The target was methylated-DNA--[protein]-cysteine S-methyltransferase from Lacticaseibacillus.

Target sequence: MSYQYEFVDTNMGRFLLMSRADRLVYVGGPQSQLEDAREMLHLTDDAQFEANALAPGLVASFRTLLTGETTPMDPCLYAVHGTDFQQTVYEQLRAVPFGETRTYSQLAEAIGRPNSVRAVAHAVAQNPLLIVQPCHRIVPKAGGIGQYSGGRDLKRKLLDFEAGKCVDLPM

Starting nanobody, numbered sequentially along the chain: QVQLVESGGGLVQAEGSLRLSCLVSGDIDFNYNMGWYRQAPGKQREFVARIRPDGDTRYADSVRGRFTISKDNSKKTLYLQMGSLQPEDTAVYYCRLFANFGYWGQGTQVTVSS

A model of the two together, with the target as the first chain:
Amino acid sequence: MSYQYEFVDTNMGRFLLMSRADRLVYVGGPQSQLEDAREMLHLTDDAQFEANALAPGLVASFRTLLTGETTPMDPCLYAVHGTDFQQTVYEQLRAVPFGETRTYSQLAEAIGRPNSVRAVAHAVAQNPLLIVQPCHRIVPKAGGIGQYSGGRDLKRKLLDFEAGKCVDLPM
Amino acid sequence: QVQLVESGGGLVQAEGSLRLSCLVSGDIDFNYNMGWYRQAPGKQREFVARIRPDGDTRYADSVRGRFTISKDNSKKTLYLQMGSLQPEDTAVYYCRLFANFGYWGQGTQVTVSS
Repeated sequence: MSYQYEFVDTNMGRFLLMSRADRLVYVGGPQSQLEDAREMLHLTDDAQFEANALAPGLVASFRTLLTGETTPMDPCLYAVHGTDFQQTVYEQLRAVPFGETRTYSQLAEAIGRPNSVRAVAHAVAQNPLLIVQPCHRIVPKAGGIGQYSGGRDLKRKLLDFEAGKCVDLPM
Repeated sequence: QVQLVESGGGLVQAEGSLRLSCLVSGDIDFNYNMGWYRQAPGKQREFVARIRPDGDTRYADSVRGRFTISKDNSKKTLYLQMGSLQPEDTAVYYCRLFANFGYWGQGTQVTVSS
């Protein structure tokens, strides 16, 4: 199985983008490395990685998501792998609009599984496509954003950016 | 919120052994792939070992046969047993929980003297 990857510098940090068959399959945040993609995608040991070989336009399409454009990425440009339950969660995750948030309980209710909040949280944490599937928009009950200091600053910066607040990352 | 706290680092002579621990705390089940990375001065953080919830393990080539990753679900603790240590194993070792946005520990220093 052959995968293409590229590290992409943005105003929100350096992301790892990975594709197969000309579709994004993985987007990892700052500090992500190939082994993170291997584990998040459940890749076998014989997976092959090719540097700087993404199809034209995938990087550009990804960058537009970070410019304040509210239009989601064209579904033809990515592929979401996961169990049936994960796919159900990710469908609802993608429906959360730019600038809005939902709690994990609200997401569980939206999929018709209000008693499955922990399973929903696990599925959200396993999202292979940061930004494209906006897992940063799922937050704990009110007041939870303040607990992402230190090495988890990306989620806070994305939420501040979408709320129209100042973001310190250079472009 | 989740915290990962590494311990067990220190100074050890070449060919020696050391056992690292990583305590996972917070409102999260212990049902994630977990692993160890390390970072030597001036180098990028590199993969060392990973264990899945079903117990399946994988190791970097440089440590295979010398290091053993394991976990204790009841103690919410990840372990790295390091044997036959060499000066090249000197690094800060980080615990990793494989999730989007990622969970990392603060690291524990391992120094191997010749």

All structures and effects here came from comparing computed models of the complex, and none was measured.

## Mutant 1

Asp29 to Glu with Asn100 to Asp was expected to reduce affinity greatly. In the parent, the starting nanobody, Asp29 only grazed the target, but Asn100 formed a backbone hydrogen bond with target Ala125 and packed against Leu130 and Cys135. Burying a charge there may have been costly, though the mutant gave no reliable pose to inspect.

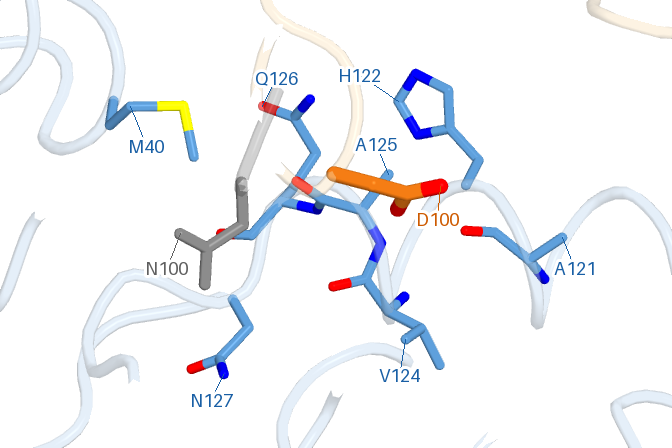
Asn100 to Asp, overlaid on the parent's pose near target Ala125 and Asn127, with the old side chain gray, the new one orange and target residues blue. The close-ups each come from a single predicted structure, whose polar contacts are dashed; the text counts only contacts that most of the models share.

## Mutant 2

The calculation strongly disfavored Asn31 to Ser, Phe98 to Thr and Asn100 to Leu together. The parent's Phe98 lay against target Asp36 and Glu39, while its backbone bonded to Gln126. Threonine would cover less of that surface, and leucine would remove the polar group at 100, but without a dependable pose neither could be singled out.

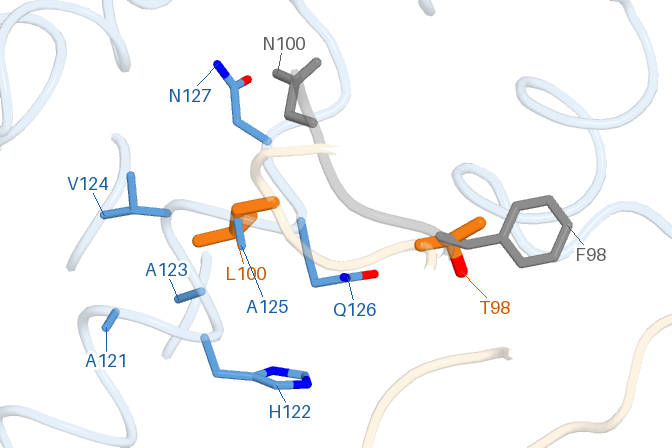
Asn100 to Leu and Phe98 to Thr, overlaid on the parent's pose near target His122, Ala125 and Gln126.

## Mutant 3

Combining Asn33 to His, Phe98 to Trp and Ala99 to Asn was expected to reduce affinity sharply. Asn33 had hydrogen-bonded to target Glu39, and Ala99 had rested on target Ala125. The model could not place this mutant confidently; larger neighbors at 98 and 99 may have crowded the CDR3 loop.

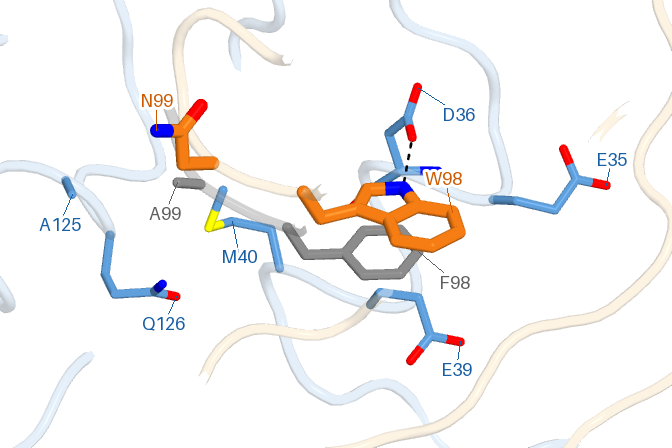
Phe98 to Trp and Ala99 to Asn, with target Asp36, Glu39 and Ala125.

## Mutant 4

Arg58 to Glu plus Phe98 to Leu was heavily disfavored by the calculation. Arg58 had formed salt bridges with target Glu35 and Glu39, so reversing its charge probably turned attraction into repulsion. The aromatic ring at 98 went too, and no convincing pose emerged.

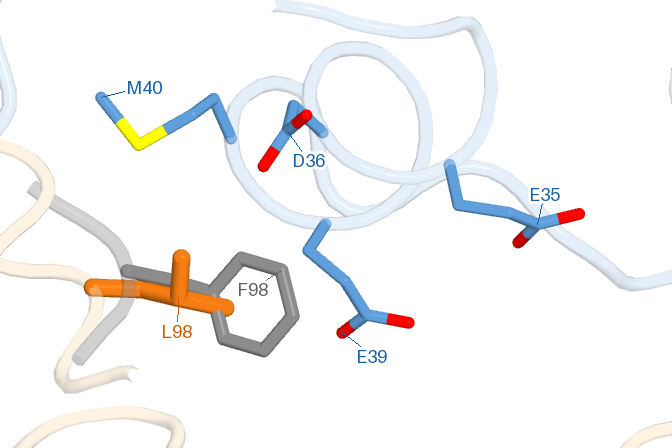
Phe98 to Leu, overlaid on the parent's pose beside target Asp36 and Glu39.

## Mutant 5

A large reduction in affinity was expected from Phe98 to Glu with Gly102 to Ser. Gly102 had hardly touched the target. The binding mode became uncertain, plausibly because a carboxylate replaced the ring lying against acidic target Asp36 and Glu39.

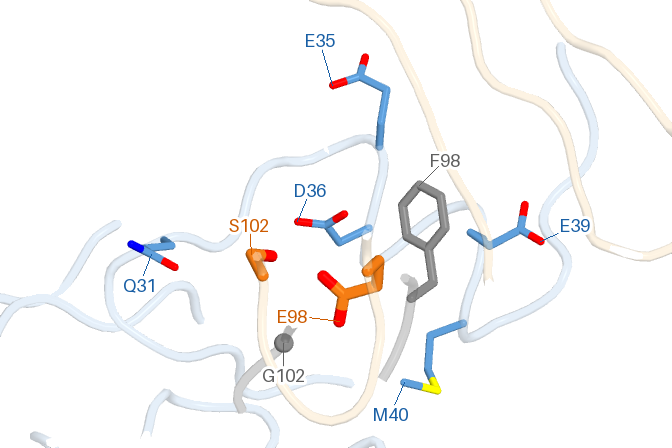
Phe98 to Glu and Gly102 to Ser, with target Gln31, Asp36 and Glu39.

## Mutant 6

Asn100 to Ser with Tyr103 to Gly was favored by the calculation and became the parent. Ser100 kept the backbone bond to target Ala125, and its short hydroxyl side chain added hydrogen bonds to the backbone of Val124, Ala125 and Asn127. Tyr103 had made little contact, and removing it perhaps made room for the nanobody's Val2, which now packed against target Tyr148.

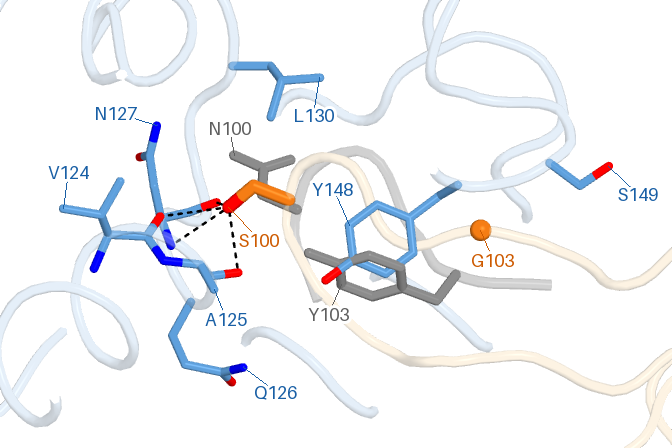
Asn100 to Ser and Tyr103 to Gly, with target Val124, Ala125, Asn127 and Tyr148.

## Mutant 7

Tyr32 to Asn with Ser100 to Ala was expected to leave affinity about unchanged, so the parent stayed. Ala100 kept the backbone bond to target Ala125 but lacked the hydroxyl's bonds, and Asn32 gave up packing against target His122 and Ala125. The contacts did not explain why these and other losses cost so little.

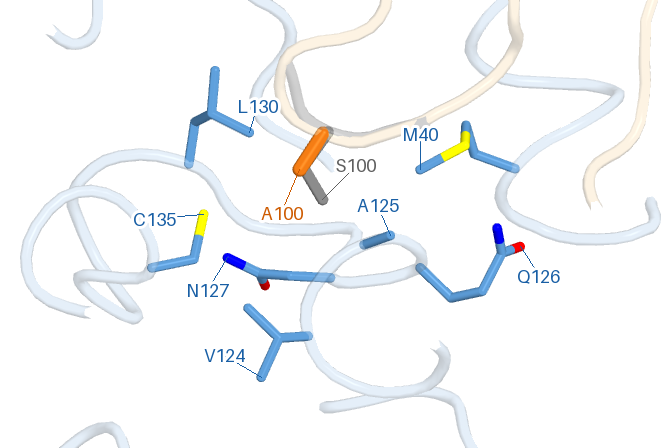
Ser100 to Ala, with target Val124, Ala125 and Asn127.

## Mutant 8

The calculation strongly disfavored Arg50 to Gly with Phe101 to Gln. Arg50 had paired with target Glu39, while Phe101 had filled a largely hydrophobic pocket lined by target Leu130, Cys135, His136, Leu154, Lys155 and Leu158. Losing either the charge or the nonpolar anchor could explain why no reliable pose was found.

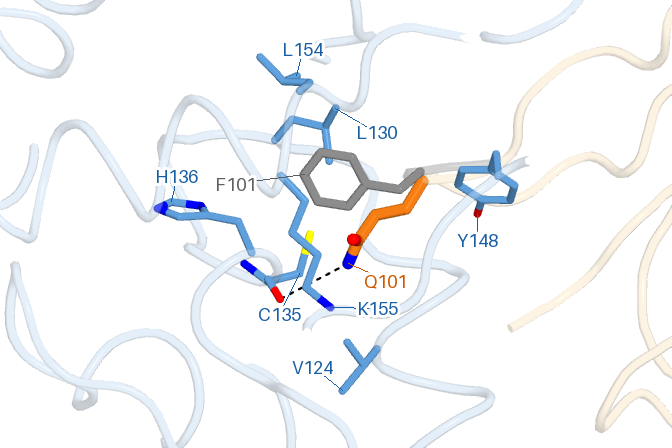
Phe101 to Gln, with target Leu130, Cys135, His136 and Leu154.

## Mutant 9

Asn31 to Glu with Phe101 to Ile was expected to enhance affinity, and both were carried forward. Ile101 kept target Leu130, Cys135 and His136, trading Leu154, Lys155 and Leu158 for Gly151. Glu31 lost a backbone bond to target His122, and Ser100 lost some hydrogen bonds. However, nanobody Tyr32 reached target Tyr148 and Val2 bonded to the backbone of target Ser149, suggesting that the nanobody had settled closer to that loop.

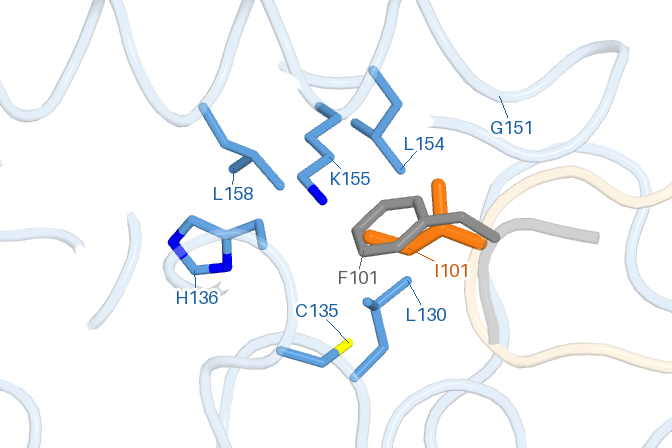
Phe101 to Ile, with target Leu130, Cys135, His136 and Gly151.

## Mutant 10

Asp27 to Gly plus Ser100 to Tyr was expected to reduce affinity severely. Glycine removed the carboxylate that had paired with target Arg118, and tyrosine was probably too bulky for serine's place against target Ala125 and Asn127. The pose was too uncertain to confirm either explanation.

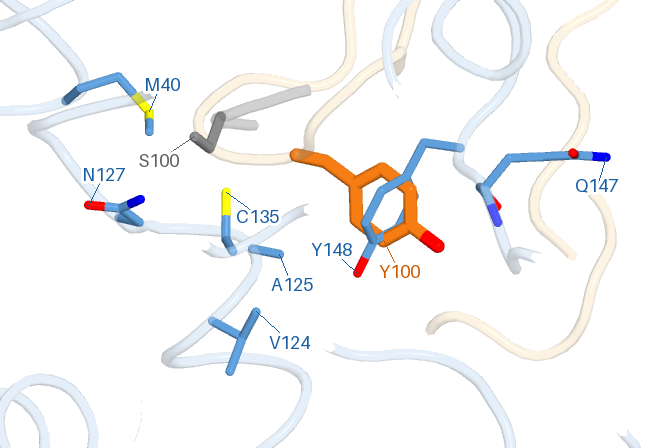
Ser100 to Tyr, overlaid on the parent's pose near target Ala125, Asn127 and Tyr148.

## Mutant 11

Asp29 to Trp with Ile101 to Val was disfavored by the calculation. Asp29 had by now formed a salt bridge with target Arg118, whereas tryptophan found no stable contact. The shorter Val101 kept target Leu130 and Gly151 but no longer reached Cys135 or His136. Nanobody Val2 and Tyr32 also let go of target Tyr148, so the cost may have been shared among several sites.

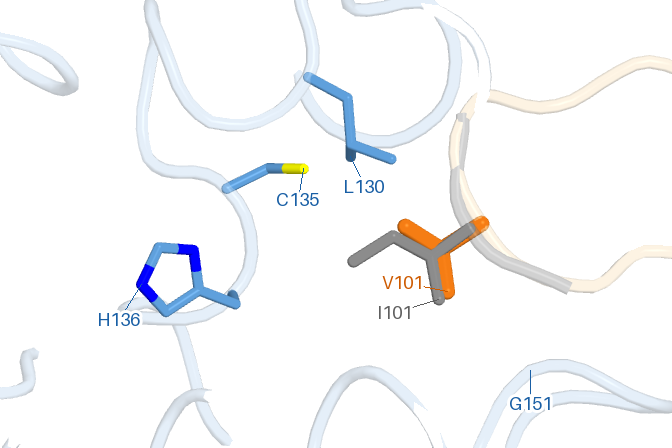
Ile101 to Val, with target Leu130, Cys135, His136 and Gly151.

## Mutant 12

Asn33 to His, Asp56 to Ser and Ala99 to Val were together expected to enhance affinity, giving a new parent. His33 preserved the hydrogen bond to target Glu39 and added packing against Glu39 and His42. Val99 spanned target Ala125 and Tyr148, where alanine had reached only Tyr148. Position 56 made no lasting contact either way, although shedding its charge may have helped near the acidic target surface, where nanobody Arg50 gained a salt bridge to Asp45. His33 had also appeared in mutant 3, so that loss more likely came from Trp98 or Asn99.

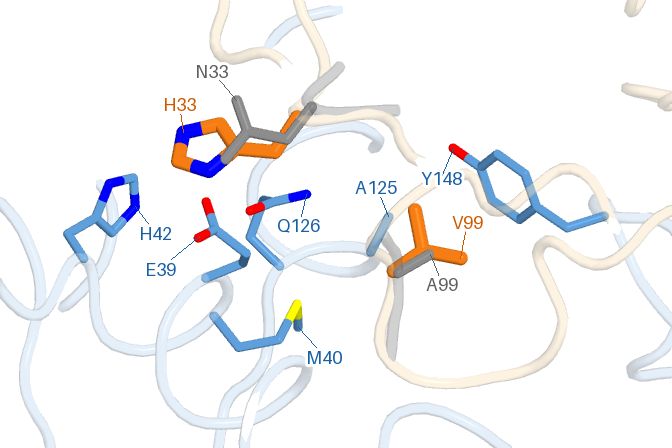
Ala99 to Val and Asn33 to His, with target Glu39, His42, Ala125 and Tyr148.

## Mutant 13

Arg58 to Lys with Phe98 to Gly was strongly disfavored by the calculation, and left no trustworthy pose. Arg58 had bridged target Glu35 and Asp45, and lysine at least retained its charge. Glycine removed the ring at 98 and probably loosened the loop, making it the likelier cause.

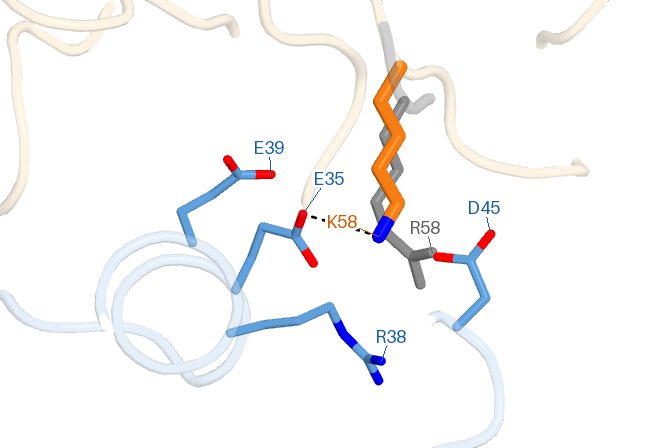
Arg58 to Lys, with target Glu35, Arg38, Glu39 and Asp45.

## Mutant 14

The calculation was essentially indifferent to Tyr32 to Arg with Ile101 to Leu, and neither was kept. Arg32 hydrogen-bonded to target His122 and Tyr148 but lost the ring's packing against Tyr148. Leu101 held target Leu130 and His136 while exchanging Cys135 and Gly151 for Leu154 and Lys155. Gains and losses apparently balanced.

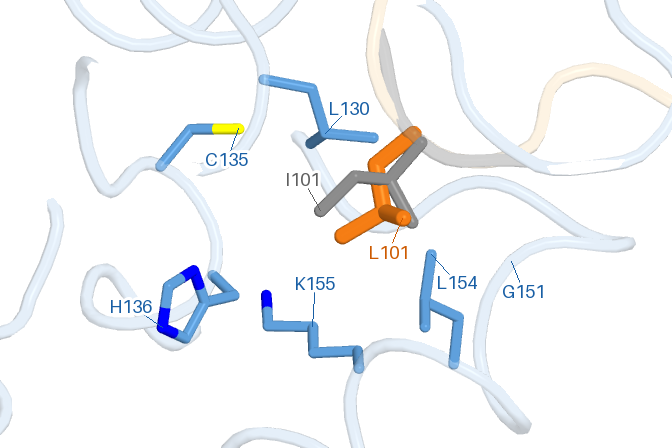
Ile101 to Leu, with target Leu130, His136, Leu154 and Lys155.

## Mutant 15

Arg52 to Gln with Val99 to Ile was expected to reduce affinity. Arg52 had formed a salt bridge with target Glu39 and a hydrogen bond to the Leu43 backbone, while neutral Gln52 only brushed Glu39. Ile99 touched the same residues as valine, so the missing charge was the more plausible cause.

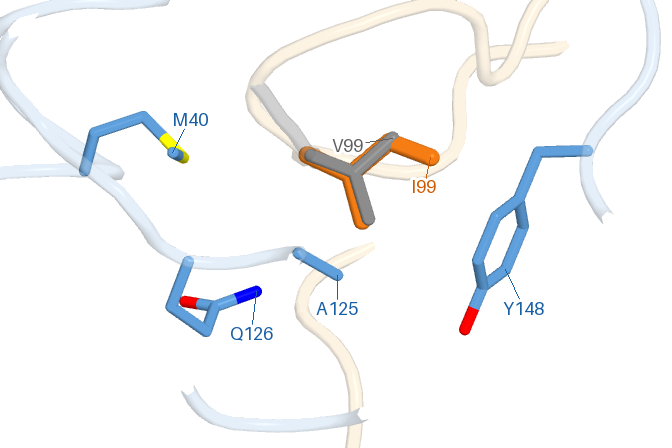
Val99 to Ile, with target Ala125, Gln126 and Tyr148.

## The final design

Mutant 12 was the best overall, with a confidently modelled interface and predicted affinity far above the start. It carried Asn31 to Glu, Asn33 to His, Asp56 to Ser, Ala99 to Val, Asn100 to Ser, Phe101 to Ile and Tyr103 to Gly.

Final sequence: QVQLVESGGGLVQAEGSLRLSCLVSGDIDFEYHMGWYRQAPGKQREFVARIRPDGSTRYADSVRGRFTISKDNSKKTLYLQMGSLQPEDTAVYYCRLFVSIGGWGQGTQVTVSS

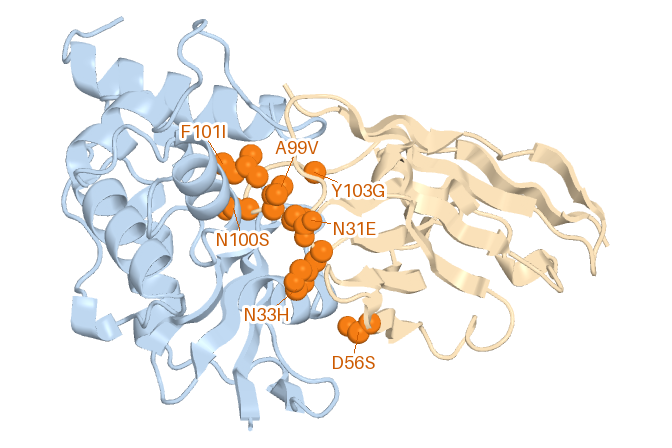
The whole final complex, with the target pale blue, the nanobody pale orange and side chains differing from the start as orange spheres.

The predictions favored complementary charges: nanobody Arg50, Arg52, Arg58 and Arg96 facing target Glu35, Asp36, Glu39 and Asp45, with His33 against Glu39, and nanobody Asp27 and Asp29 facing target Arg118.

In CDR3, they favored phenylalanine at 98, valine at 99, a small residue at 100 near the target's Ala125 backbone, and isoleucine or leucine at 101 against target Leu130 and His136. Glycine at 103 accompanied a close fit to the target's Tyr148 and Ser149.

Mutants that replaced Phe98, put a bulky or charged residue at 100, made 101 polar or too short, or removed an interface salt bridge by substitution were disfavored. Because substitutions always came in groups, these preferences remain inferences rather than isolated effects.